Designing a minibinder against a dinitrogenase iron-molybdenum cofactor biosynthesis protein

Our target is this Actinomycetota protein, or possibly one domain of it: MKIAVTSRGPNASDPFDQRFGRAPYFLVYDTASDSWSAFDNTENKEAQSGAGIGAATKVAETGATTVITGHVGPKAERALQAAGIKIVLSTAQTVEEALKQHIEKK

Our starting binder has 67 residues: SQQQKKKKKRLYKKIFFRVLEQYPEAQKKLKEPKNSGKKDEKKKLEEELRELREMAQEILQMMKQLQ

Predicted starting complex, target first:
Amino acid sequence: MKIAVTSRGPNASDPFDQRFGRAPYFLVYDTASDSWSAFDNTENKEAQSGAGIGAATKVAETGATTVITGHVGPKAERALQAAGIKIVLSTAQTVEEALKQHIEKK
Amino acid sequence: SQQQKKKKKRLYKKIFFRVLEQYPEAQKKLKEPKNSGKKDEKKKLEEELRELREMAQEILQMMKQLQ
């Protein structure tokens, strides 16, 4: 299973980004390989419109079925749900903390 | 790459059609007689319809830009 996390940087130790559509990176954790992959979201970070839809599409492209983020606007929420992606809200400070909290609460 | 563009376009279409599916349902609820007297619910349904239209327009524009 793949879990996406919104991040300010390309590393799992980097700060968690509370924004969904405008975060500069999505970090995707693969539970099967216990590994992280970084995906650049600059295109949507700087978009004038459609950032939520574009970001949801990018998460779907990674194969992630869950996204951990801090805030999701109504269009982004609808786009994520339409793409079959579960939304998990977090207030963690780093990406790896956000993932750890999610896994421990399951 | 052309393969990545095809996959992205397919995903945009998936989201687009699921957004369109919701439009007739919301429009039907707005026109129901029992909902016409509930200002808060009517306002929320009208906002939902606007949001669905805006999303559809945005997705169409994104698919055009992939060309």
């Amino acid at each position: 299973m793949k879990i996406a996390v919104t991040s300010r940087g390309p590393n799992a130790s980097d700060p968690f980004d509370q924004r969904f559509g405008r975060a500069p990176y999505f970090l995707v954790y693969d539970t099967a390989s216990d590994s992280w992959s970084a995906f650049d979201n600059t295109e949507n970070k700087e978009a004038q419109s459609g950032a939520g839809i574009g970001a949801a599409t990018k998460v779907a492209e990674t194969g992630a079925t869950t996204v951990i983020t801090g805030h999701v606007g109504p269009k982004a929420e609808r786009a994520l749900q339409a793409a079959g992606i579960k939304i998990v809200l977090s207030t963690a400070q780093t990406v790896e903390e956000a993932l750890k909290q999610h896994i421990e609460k399951k | 790459s052309q393969q990545q563009k095809k996959k992205k376009k397919r995903l945009y279409k998936k989201i687009f059609f699921r957004v369109l599916e919701q439009y007739p349902e919301a429009q039907k609820k707005l026109k129901e007689p029992k909902n016409s007297g509930k200002k808060d619910e009517k306002k929320k349904l009208e906002e939902e319809l606007r949001e669905l239209r805006e999303m559809a327009q945005e997705i169409l524009q994104m698919m055009k830009q992939l060309q």

The site is mostly helical. The binder's first helix lies against target T57, A60, E61 and A82, while its second covers I53 and sets glutamates beside K75 and R78. Nothing here is measured in a lab: the structures are modelled, and every effect is judged from those models. Each variant is compared with the parent sequence, meaning the best design so far.

We begin with E48D and L52Y, a variant predicted to be a far worse binder than the parent sequence. D48 keeps the salt bridge to target R78. Y52 still packs on that arginine and adds a hydrogen bond to it, while binder Q22 loses its own. These contacts don't readily explain so large a drop.

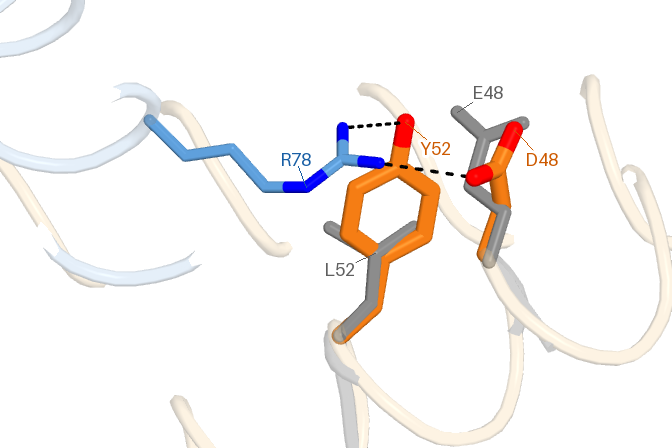
L52Y and E48D beside target R78, with old side chains in gray, new ones in orange and target residues in blue. Each close-up shows one of several predicted models, with close polar atoms joined by dashes; the text counts only contacts that most of the models share.

If we make I15V and E58Q, the binder is expected to bind far worse. In the parent, I15 packs on target A79 and A82, and E58 lies on I53 and pairs with K75. The variant trims the first side chain and neutralizes the second, and the model cannot place it reliably.

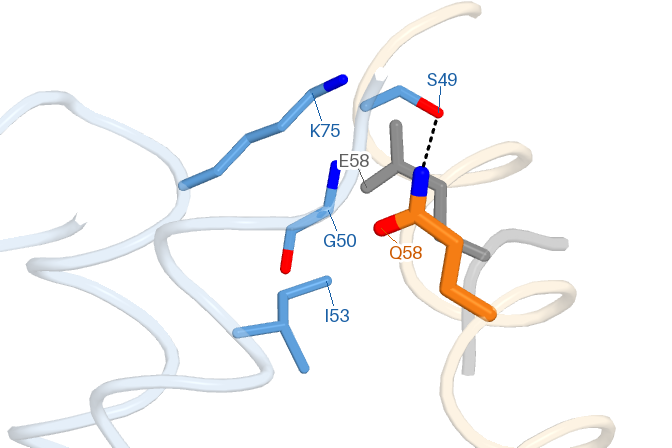
E58Q with target S49, G50, I53 and K75.

With I15Y and E58A applied, predicted binding is greatly reduced, again with no dependable pose. A tyrosine may crowd the target's alanines, and A58 cannot form a salt bridge, but we can't separate the two effects.

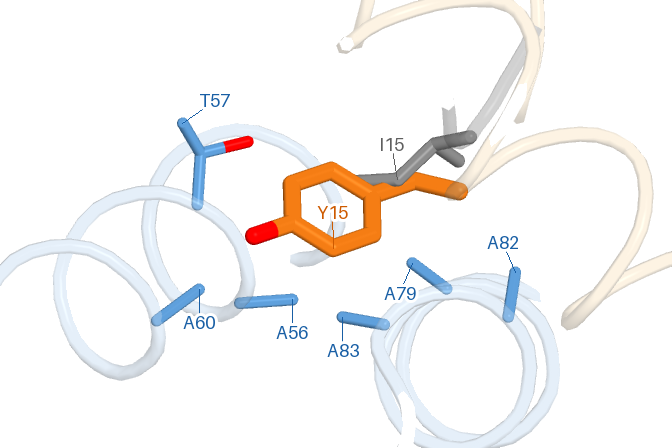
I15Y, laid onto the earlier design's pose, with target A56, T57, A60, A79, A82 and A83.

I15S alone gives a far worse predicted binder, whose placement is uncertain. This isolates position 15: a small, polar serine probably cannot replace isoleucine against the methyl groups of target A79 and A82.

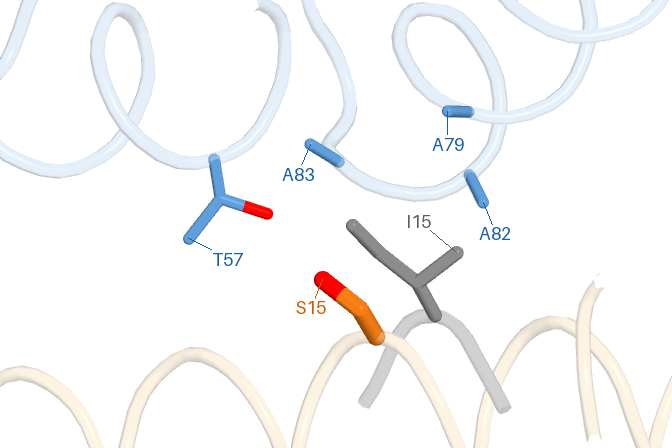
I15S with target T57, A79, A82 and A83.

If I15V is paired with E51H, the binder should bind far worse, by the model's estimate. No clear pose emerges. Besides shrinking residue 15, this removes the glutamate that lay on target P74 and K75 and paired with R78. Both variants containing V15 fare badly, which casts suspicion on valine without isolating it.

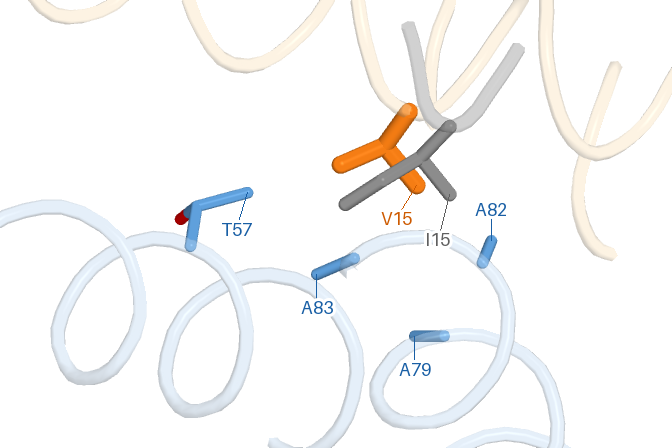
I15V with target T57, A79, A82 and A83.

With Y12L, predicted binding is enhanced. The tyrosine touched target I53 and T57, whereas leucine touches only T57. A compact aliphatic side chain may sit more comfortably here, though the contacts alone don't explain the gain. Y12L joins the parent sequence.

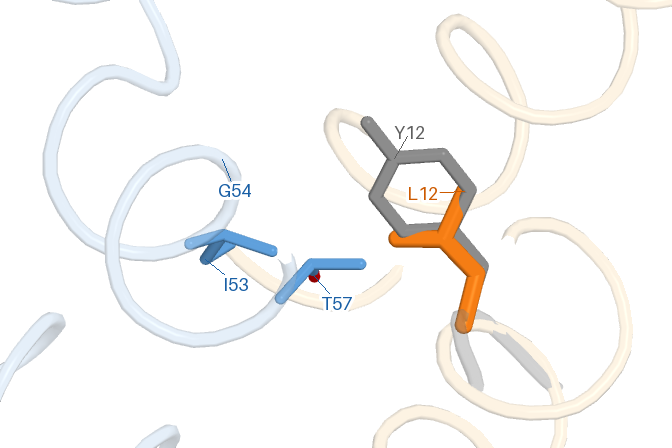
Y12L with target I53, G54 and T57.

The M55E variant is modelled as a worse binder than this new parent. Methionine spanned target I53, K75, R78 and A79. Glutamate gains a salt bridge to R78 but leaves I53 and A79. Other contacts shift too: binder K7 and K8 leave target E61, and L11 reaches A82 and A83. The charge pair apparently doesn't repay the lost hydrophobic packing.

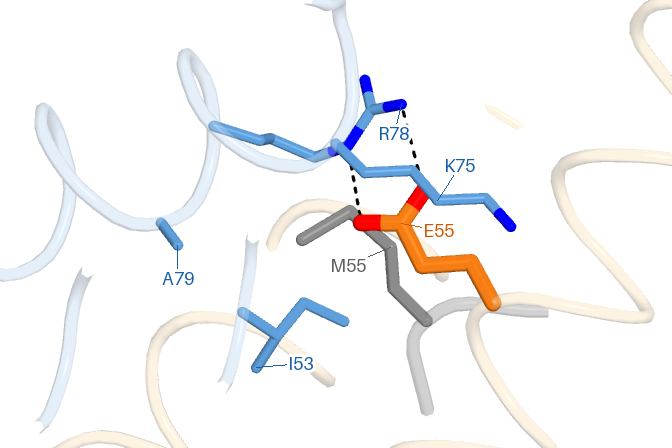
M55E with target I53, K75, R78 and A79.

If we introduce V19Q and E58H, we expect far worse binding, and the model settles on no convincing arrangement. V19 only grazed target R78, while E58 paired with K75. Losing that acid is a plausible cause, but it has never been changed alone.

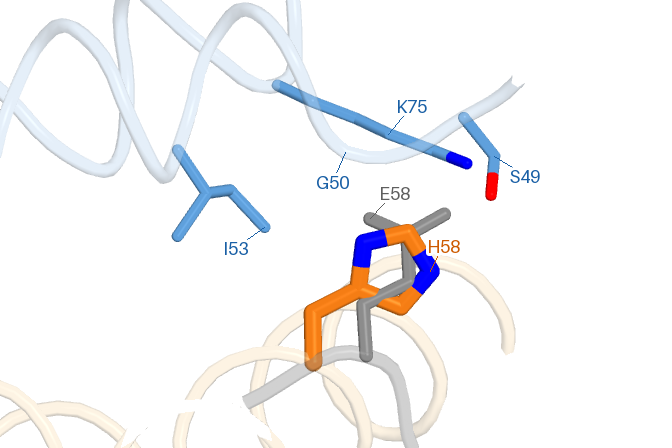
E58H with target S49, G50, I53 and K75.

With E54A, computed binding is reduced. Glutamate both packed against target K75 and formed a salt bridge with it, and alanine hardly reaches it. This single mutation suggests that the pairing matters.

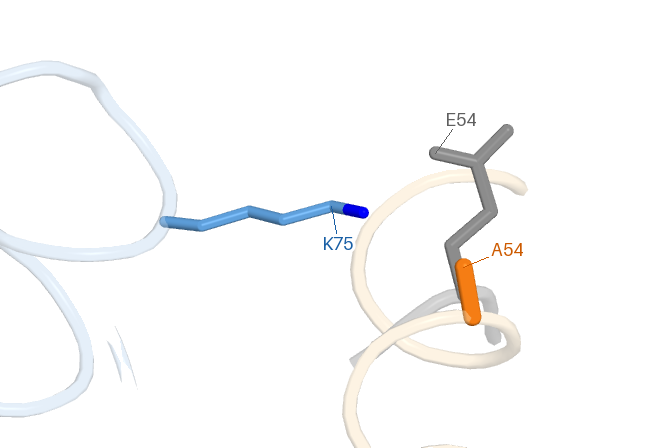
E54A with target K75.

Q22N with E54R makes a far worse predicted binder. The shorter N22 loses the hydrogen bond to target R78. R54 still lies against K75, but it puts positive charge beside positive charge. Both changes could contribute.

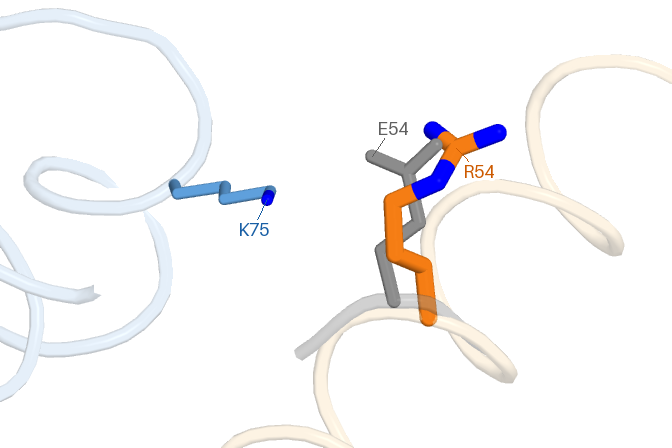
E54R with target K75.

If R18Y and E48Y are made, the binder is predicted to bind about equally well. Y18 stays on target A82 without arginine's hydrogen bond to its backbone. Y48 packs on R78 in place of a salt bridge, and binder Q22 loses its hydrogen bond there. Perhaps these polar contacts are dispensable, or aromatic packing compensates. We keep the parent sequence.

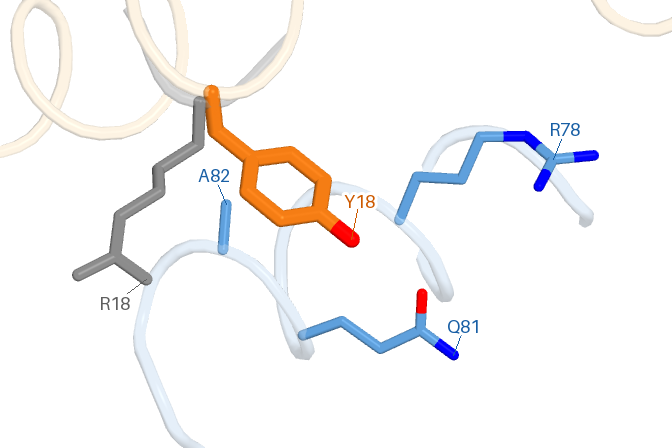
R18Y with target R78, Q81 and A82.

With L11F and E54M, modelled binding is sharply reduced. Leucine covered target T57, A60 and E61, but phenylalanine keeps only A60, and M54 scarcely meets K75. Binder K7 and K8 also stop packing on E61, and M55 leaves A79. The ring may be prying the helix away, on top of the lost salt bridge.

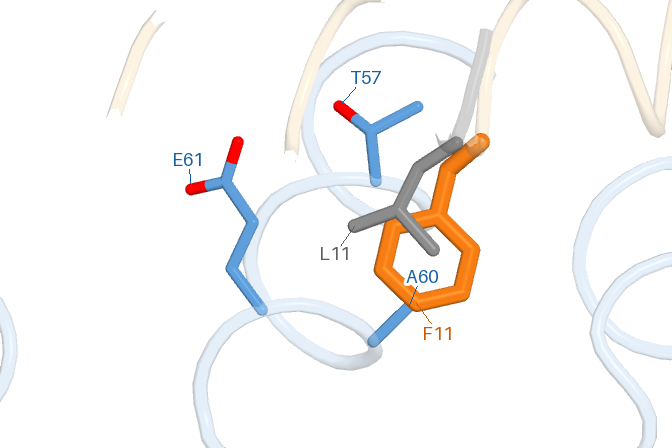
L11F with target T57, A60 and E61.

The I15M variant is a worse binder in the prediction. Methionine keeps target A79 and A82 but trades A83 for T57. Binder L12 loses T57, and K8 and L11 stop packing on E61. So hydrophobicity seems insufficient here, and isoleucine's shape probably helps seat the helix.

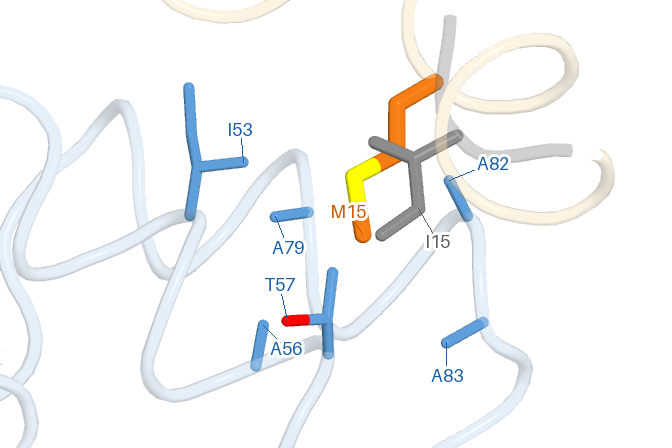
I15M with target I53, A56, T57, A79, A82 and A83.

If we make E54Q and I59V, the binder is expected to bind worse. V59 still rests on target I53, but neutral Q54 only brushes K75, and binder K7 and L11 lose E61. This fits a need for the acid at 54, though valine may share the blame.

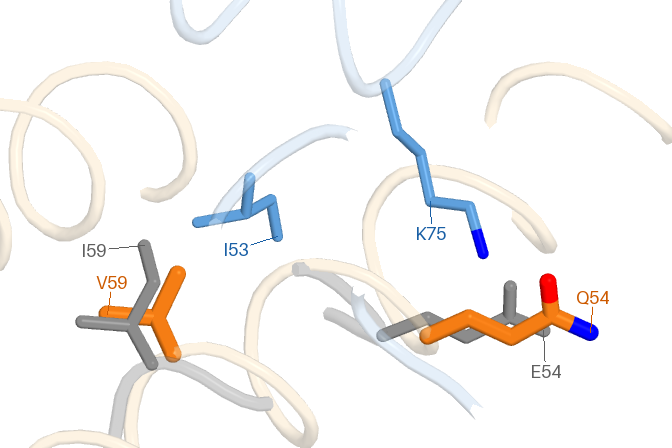
E54Q and I59V with target I53 and K75.

With L11I and E51T, predicted binding is enhanced. I11 covers target T57, A60 and E61, just as leucine did. T51 stays on P74 and K75 but gives up the salt bridge to R78, while binder E48 gains packing on R78 and E58 on K75. The helices may fit more snugly, but we can't credit either mutation alone. Both enter the parent sequence.

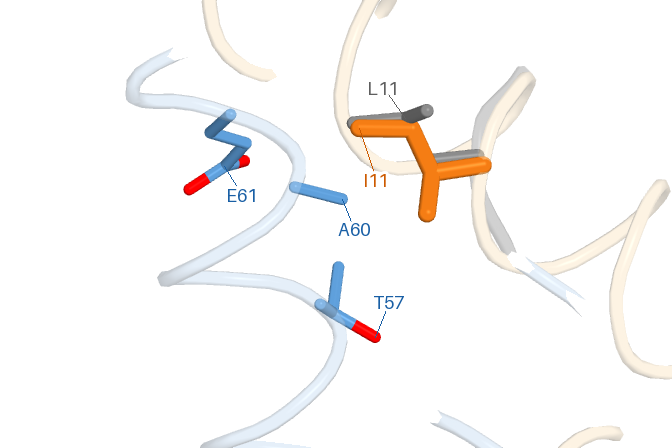
L11I with target T57, A60 and E61.

The K9F and L52M variant is predicted to be about as good a binder as the updated parent. Position 9 makes no lasting contact before or after. Methionine lies on target R78 as leucine did, although binder E48 stops packing there. Neither mutation is carried forward.

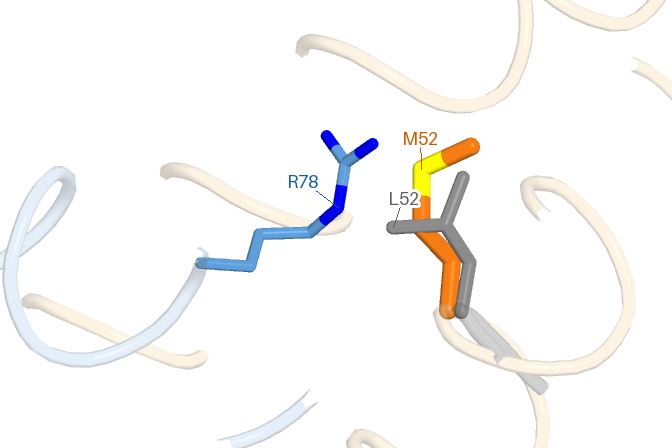
L52M with target R78.

If L52V is made, the binder is expected to bind worse. Valine barely reaches target R78, and new contacts from binder I15 to target A83 and from R18 to the A82 backbone don't make up for it. Position 52 seems to need enough length to lie along the arginine.

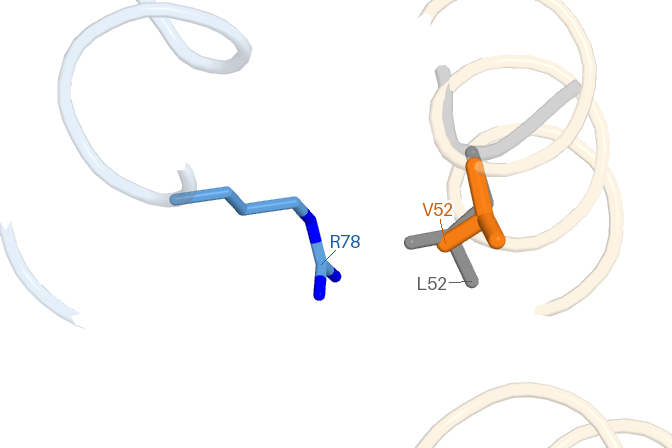
L52V with target R78.

The best design overall carries L11I, Y12L and E51T. It has a confidently modelled interface and is predicted to bind far better than the start: SQQQKKKKKRILKKIFFRVLEQYPEAQKKLKEPKNSGKKDEKKKLEEELRTLREMAQEILQMMKQLQ

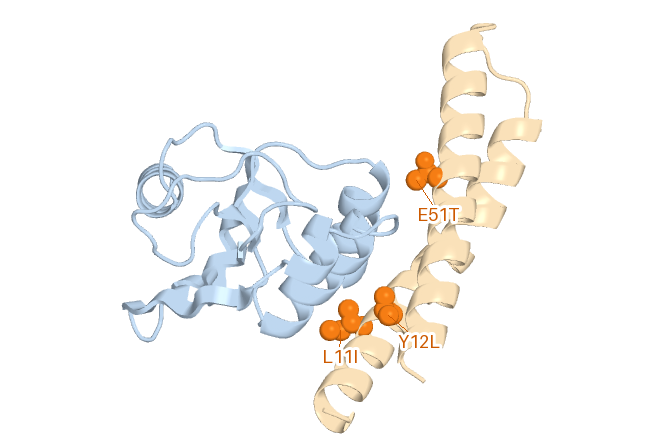
The whole final complex, with the target pale blue, the binder pale orange and side chains that differ from the start as orange spheres.

So what does this target want? On the binder's first helix, the predictions favor compact aliphatic side chains: isoleucine at 11 against target T57, A60 and E61, leucine at 12 against T57, and above all isoleucine at 15 against A79 and A82. Variants with aromatic rings at these positions fare worse, as does every replacement tried at 15.

On the second helix, they favor methionine at 55, reaching target I53 and A79, and leucine or perhaps methionine at 52, along R78. Target K75 appears to want glutamates at binder positions 54 and 58, although the evidence for 58 comes only from paired mutations. Salt bridges to R78 look more negotiable, and threonine serves at 51. The things to avoid, in these models, are shortening 52, stripping the acids from around K75, and trading the hydrophobic packing at 55 for a charge pair.